The target is the protein component of bacterial ribonuclease P, the enzyme that trims the 5′ leader from precursor tRNAs.

Target sequence: MKNLSRFTKKEIKQFFSSARATYKSPELTILVRQKTDSHARILIVASRKVGNAPQRNKLKRQLRAIFYEEKLFQGNLDCAVLLRKKAQELLFKQLKEILVHHVT

The starting design is a 90-residue minibinder: MKKLSRREEAKRLARRMARLIEDYQGDQIIADAFFDVFLEFLEFMGVDVGDDEDEDEEDEFIDEELYDEAIDLLLEFLDKQEKAKKKKKQ

Backbone model:
Amino acid sequence: MKNLSRFTKKEIKQFFSSARATYKSPELTILVRQKTDSHARILIVASRKVGNAPQRNKLKRQLRAIFYEEKLFQGNLDCAVLLRKKAQELLFKQLKEILVHHVT
Amino acid sequence: MKKLSRREEAKRLARRMARLIEDYQGDQIIADAFFDVFLEFLEFMGVDVGDDEDEDEEDEFIDEELYDEAIDLLLEFLDKQEKAKKKKKQ
């Protein structure tokens, strides 16, 4: 789960300019686009409203674990997860179900 | 350059995004400006994009509605952009 495939600042702008939404809720929004590297990548956006730093880092680790454990990086879609305040109310299992259903 | 507080600058950026949405009629210049402003907004809101280690401070200035509004503005713009692409001569 290392950061070998991070988005650069330039790539982040390119992602948002070409993305489409696949999931919208009070807890989070998922955007996707056709991957631009050999492996799909995940971008996680978390405002400070989501929680303190430890809480936000936990959510980021959970999302990255799901992305790699469910092999979404082998798919064709880069994705971004834009976390909202209510994201802290989601259990790991719920995060997994949402990500798997809407990134594929 | 200490002109505006972080809260005031974030509000200014959100208003700029709303105006760019209103002015957008499919042109690339406005689209590029919108995404630049959106990314600048994320930076001023202290939104971290990337690695695990956030350095946290008290976030008393961050307006919960303002961040959610910016996300909604992004989604609105993406919808307009998609519609504009479909309306280009086919």

The site spans a target helix bearing I12, K13 and F16, strands bearing L31, V45 and L82, and a basic patch around R48, R56 and K60. The binder meets it with its second and third helices and the long loop between them. All structures and outcomes here come from modelling, so the effects are plausible predictions that no experiment has checked. Mutations are always in the binder, and each mutant is built on and compared with the reference, the best design up to that point.

Q: What does D54G do in the binder's loop?

A: It ranks higher than the starting design. The aspartate lay against target A53 and R56 and formed salt bridges with R56 and K60. Glycine gives these up, but its backbone hydrogen-bonds to target N57, and binder D48 settles against target A46 and K60. Glycine's flexibility probably lets the loop seat itself better. This mutant becomes the reference.

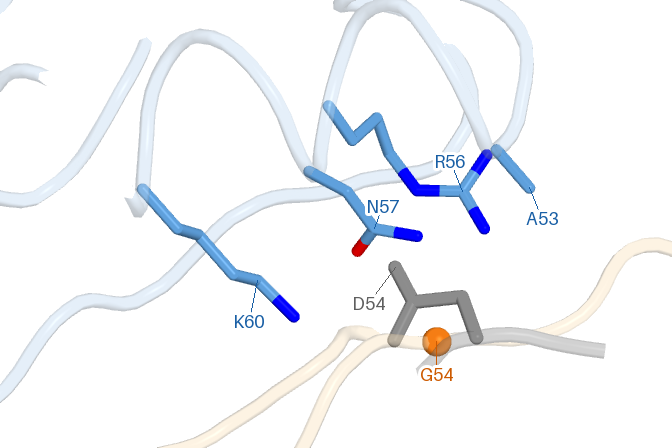
D54G near target A53, R56, N57 and K60, with the old side chain in gray, the new residue in orange and the target in blue. These views use one predicted model apiece and draw its polar contacts as dashes; a bond that most other predictions lack is treated as absent in the text.

Q: How does D36E+G50S+E53R fare?

A: This mutant ranks far lower and is dropped. In the second helix, E36 keeps the salt bridge to target K13. In the loop, G50 had a backbone hydrogen bond with target I44, whereas serine only grazes that area. E53 rested against target N57, but arginine finds no lasting partner and brings positive charge toward a basic surface. The loop changes are the likelier culprits, though neither is isolated.

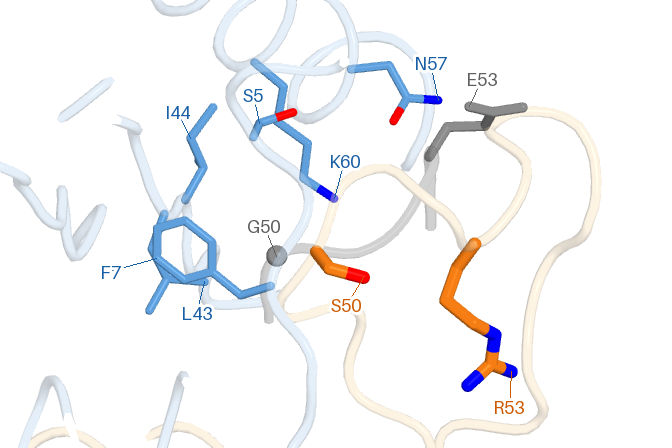
G50S and E53R with target S5, F7, L43, I44, N57 and K60.

Q: What happens with V49D+Y67W+I71Y?

A: Predicted binding is greatly diminished, so the reference stays. Loop residue V49 nestled against target I12 and V45; aspartate leaves them for L43 and a backbone hydrogen bond to R64. In the third helix, W67 loses the hydrogen bond to the backbone of target L83, which Y71 picks up. Binder D48 also loses its backbone pairing with target A46. A charge in a hydrophobic spot is plausibly costly, but the larger aromatics may contribute.

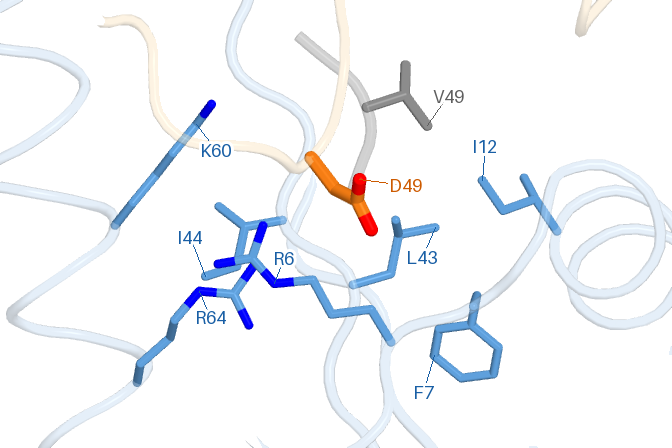
V49D among target R6, F7, I12, L43, I44, K60 and R64.

Q: What is the effect of G50I alone?

A: It ranks lower and is not kept. The backbone hydrogen bond with target I44 disappears, and isoleucine merely brushes target F7, K9, I12 and K60. Binder G54 also lets go of target N57. Since serine here lost the same I44 bond, this stretch of loop probably needs glycine's small size or backbone freedom.

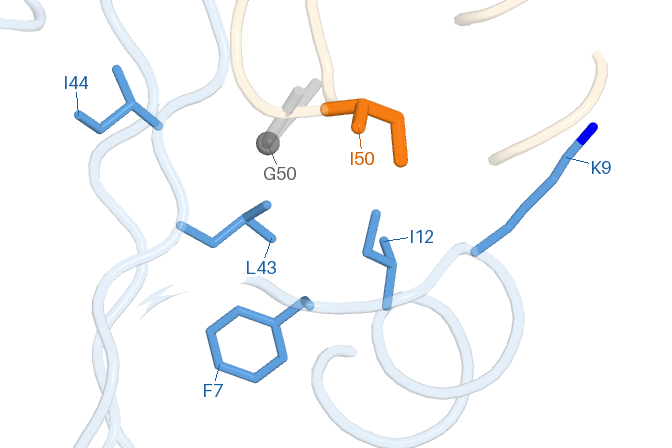
G50I beside target F7, K9, I12, L43 and I44.

Q: How does D48N+E64Y compare?

A: The pair is predicted to diminish binding and is set aside. Binder D48 formed salt bridges with target R56 and K60. Neutral asparagine keeps the backbone pairing with target A46 but offers only a hydrogen bond to K60, and the link from binder G54 to target N57 is lost. In the third helix, Y64 leans on target K49 as glutamate did. The missing charge at 48 is a reasonable explanation, although both mutations remove an acid.

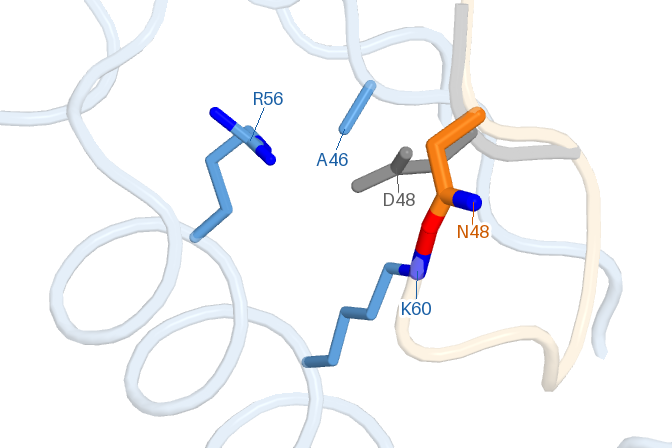
D48N with target A46, R56 and K60.

Q: What follows from F38R+L75R?

A: The mutant ranks far lower, and the reference is unchanged. Binder F38, in the second helix, lay against target F16, while L75, in the third, rested on target K24 and T29. The mutant cannot be placed reliably on the target, so its contacts are unknown. Replacing hydrophobic side chains with positive ones on an already basic target probably disrupts the fit of the helices.

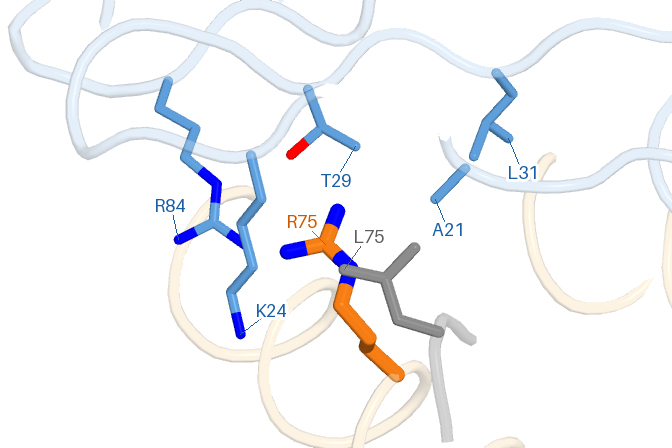
L75R, laid onto the reference's pose, with target A21, K24, T29, L31 and R84.

Q: What about D56N+Y67L+L74T?

A: Predicted binding falls sharply, and these mutations are discarded. Loop residue D56 had a salt bridge to target R56 and a hydrogen bond to the backbone of A53. In the third helix, Y67 hydrogen-bonded to the backbone of target L83, and L74 touched target F16. No trustworthy arrangement emerges for the mutant. It removes a charge, an aromatic hydroxyl and some hydrophobic bulk together, so the blame cannot be divided.

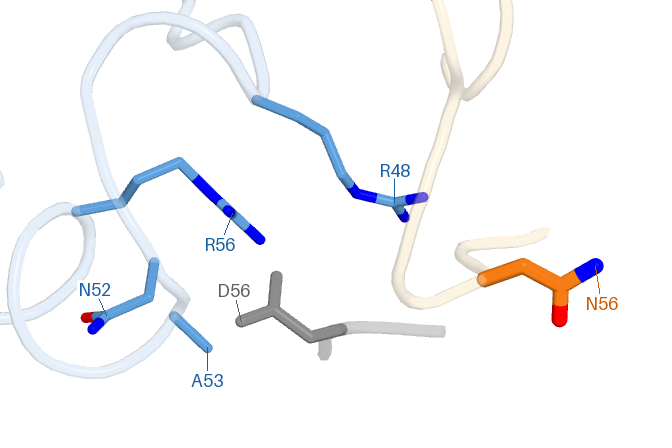
D56N, superimposed on the reference's pose, with target R48, N52, A53 and R56.

Q: What does D52E do?

A: It ranks about level with the reference and is not adopted. This loop residue hydrogen-bonds to target K60 through its backbone both before and after, which probably explains why a longer side chain matters little. A new salt bridge from binder D68 to target R84 brings no evident benefit.

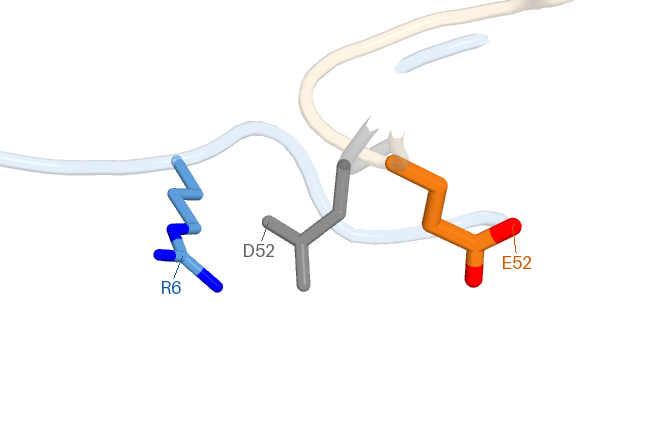
D52E near target R6.

Q: How does the loop respond to D48E+E55I+E57K?

A: This combination is predicted to boost binding and becomes the reference. Binder E48 keeps the backbone pairing with target A46 and the salt bridges to R56 and K60, and it now reaches target R48 too. I55 retains a backbone hydrogen bond to that arginine. K57, however, trades a salt bridge with it for a seemingly unfavorable meeting of positive charges. The longer acid at 48 may outweigh this, consistent with the asparagine result, but no mutation can be credited individually.

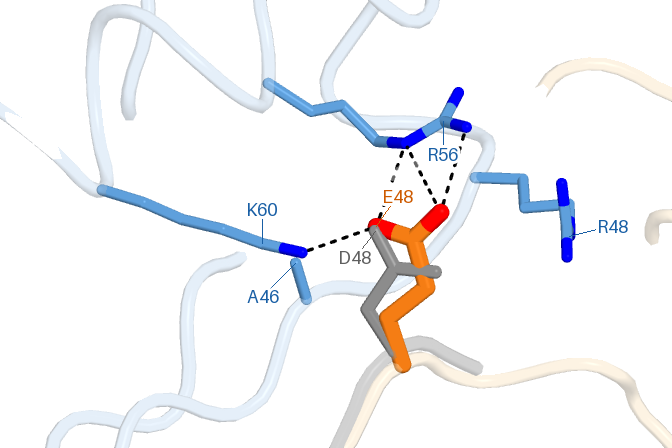
D48E with target A46, R48, R56 and K60.

Q: What comes of V47A?

A: The ranking hardly moves, and valine stays. This loop residue touched target S47, whereas alanine just skims A46. Binder I55 and I62 also lose contact with target R48. These interactions appear to contribute little.

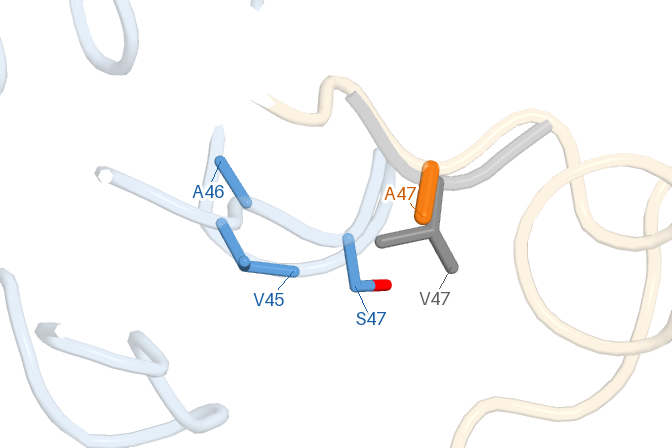
V47A beside target V45, A46 and S47.

Q: What does R7K change in the first helix?

A: Predicted binding is essentially unchanged, as is the reference. Neither side chain keeps in contact with the target, and the swap preserves the charge, so there is little for the interface to respond to.

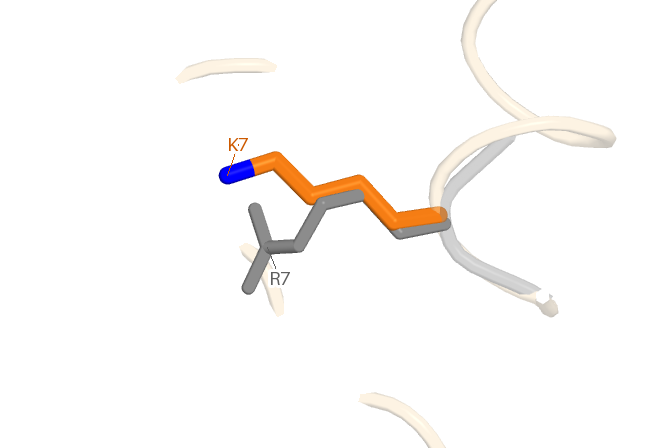
R7K, with no target residue close enough to draw.

Q: How does D51P+E53D fare in the loop?

A: It ranks much lower and is abandoned. Binder D51 hydrogen-bonded to target N3 and touched S5; proline keeps only the S5 contact. E53 lightly brushed target N57 and K60, while the shorter aspartate has no stable partner. Binder G54 and I55 lose their backbone bonds to target N57 and R48. Proline's rigidity may distort the loop, though the change at 53 could also be responsible.

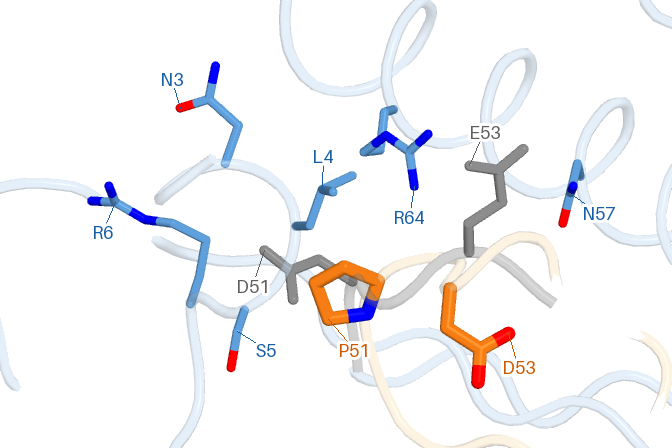
D51P and E53D with target N3, L4, S5, R6, N57 and R64.

Q: What is the result of D51E+E60V+D68E?

A: The mutant ranks about the same, so the reference holds. In the loop, E51 exchanges target N3 and S5 for a backbone hydrogen bond to K60, and V60 lies against target R48 as glutamate did. In the third helix, E68 preserves the salt bridge to target R84 and adds a bond to the backbone of K85. The N3 bond thus looks dispensable, suggesting that its loss alone does not explain the proline mutant.

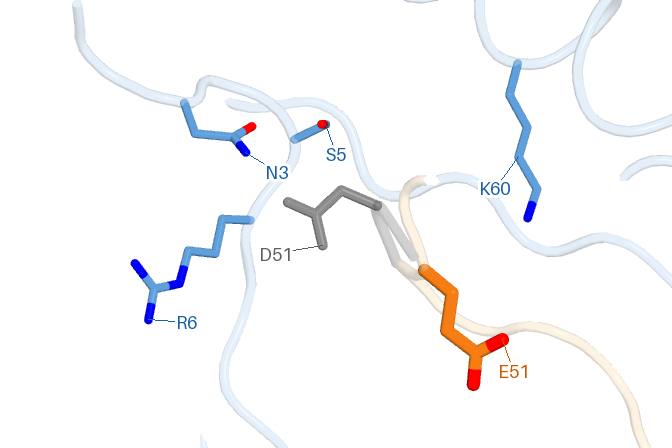
D51E with target N3, S5, R6 and K60.

Q: What happens with A14L+D32S?

A: It ranks higher and takes over as the reference. Position 14, in the first helix, has no persistent target contact as either residue. In the second helix, S32 replaces a salt bridge to target K13 with a hydrogen bond. Binder L39 gains contact with target I12, L78 with A19, and Q81 with the backbone of S17. Leucine might stabilize the binder's fold, or serine might let the helices sit closer, but the contacts do not settle the cause.

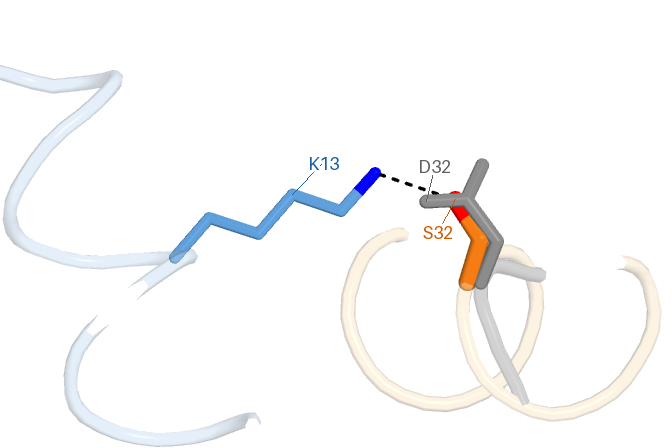
D32S next to target K13.

Q: How does E53P+L75I compare?

A: The pair is predicted to diminish binding severely and is not retained. Loop residue E53 hydrogen-bonded to target N57, which proline does not, and binder D51 and G54 also lose their holds on the target. In the third helix, I75 touches target A21 instead of K24 and T29. Proline may reshape the loop, and isoleucine's different branching may fit poorly; either could account for the drop.

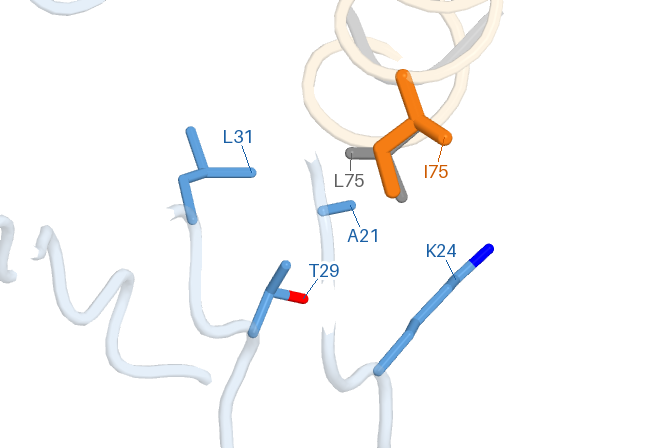
L75I with target A21, K24, T29 and L31.

Q: What is the effect of D52E+D68S?

A: The ranking is practically unchanged, and the reference remains. Loop residue E52 again keeps the backbone bond to target K60. In the third helix, S68 hydrogen-bonds to target R84 in place of a salt bridge. Along with the glutamate result, this suggests that 68 accepts various polar side chains.

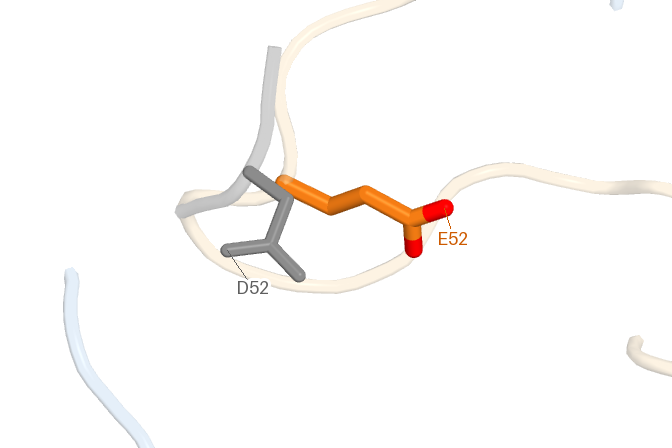
D52E, with no target residue near enough to be shown.

The best design carries A14L+D32S+D48E+D54G+E55I+E57K. It ranks far higher than the start and has a confidently modelled interface.

Final sequence: MKKLSRREEAKRLLRRMARLIEDYQGDQIIASAFFDVFLEFLEFMGVEVGDDEGIDKEDEFIDEELYDEAIDLLLEFLDKQEKAKKKKKQ

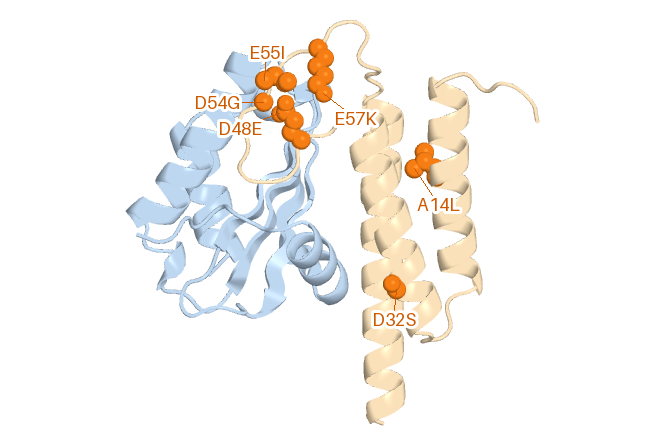
The final complex, with the target in pale blue, the binder in pale orange and side chains that differ from the start as orange spheres.

For this target, the predictions favor hydrophobic helix faces joined by a flexible, acidic loop. Binder F35, F38, L39 and L74 surround target F16, V49 meets target I12 and V45, L75 rests on target K24 and T29, and Y67 bonds to the backbone of target L83. The loop does best with glycine at 50 and 54, whose backbones bond to target I44 and N57, and with acids at 48 and 56 facing target R56 and K60. Glutamate is worth keeping at 53, since every mutant replacing it ranks far lower, though always with other mutations present.

The predictions leave latitude at binder positions 7, 47, 52 and 68, and they do not reward every salt bridge. They argue against side chains at 50 and, less certainly because the mutations came in groups, against proline at 51 or 53, neutralizing the acids at 48 and 56, and putting charges into the hydrophobic contacts.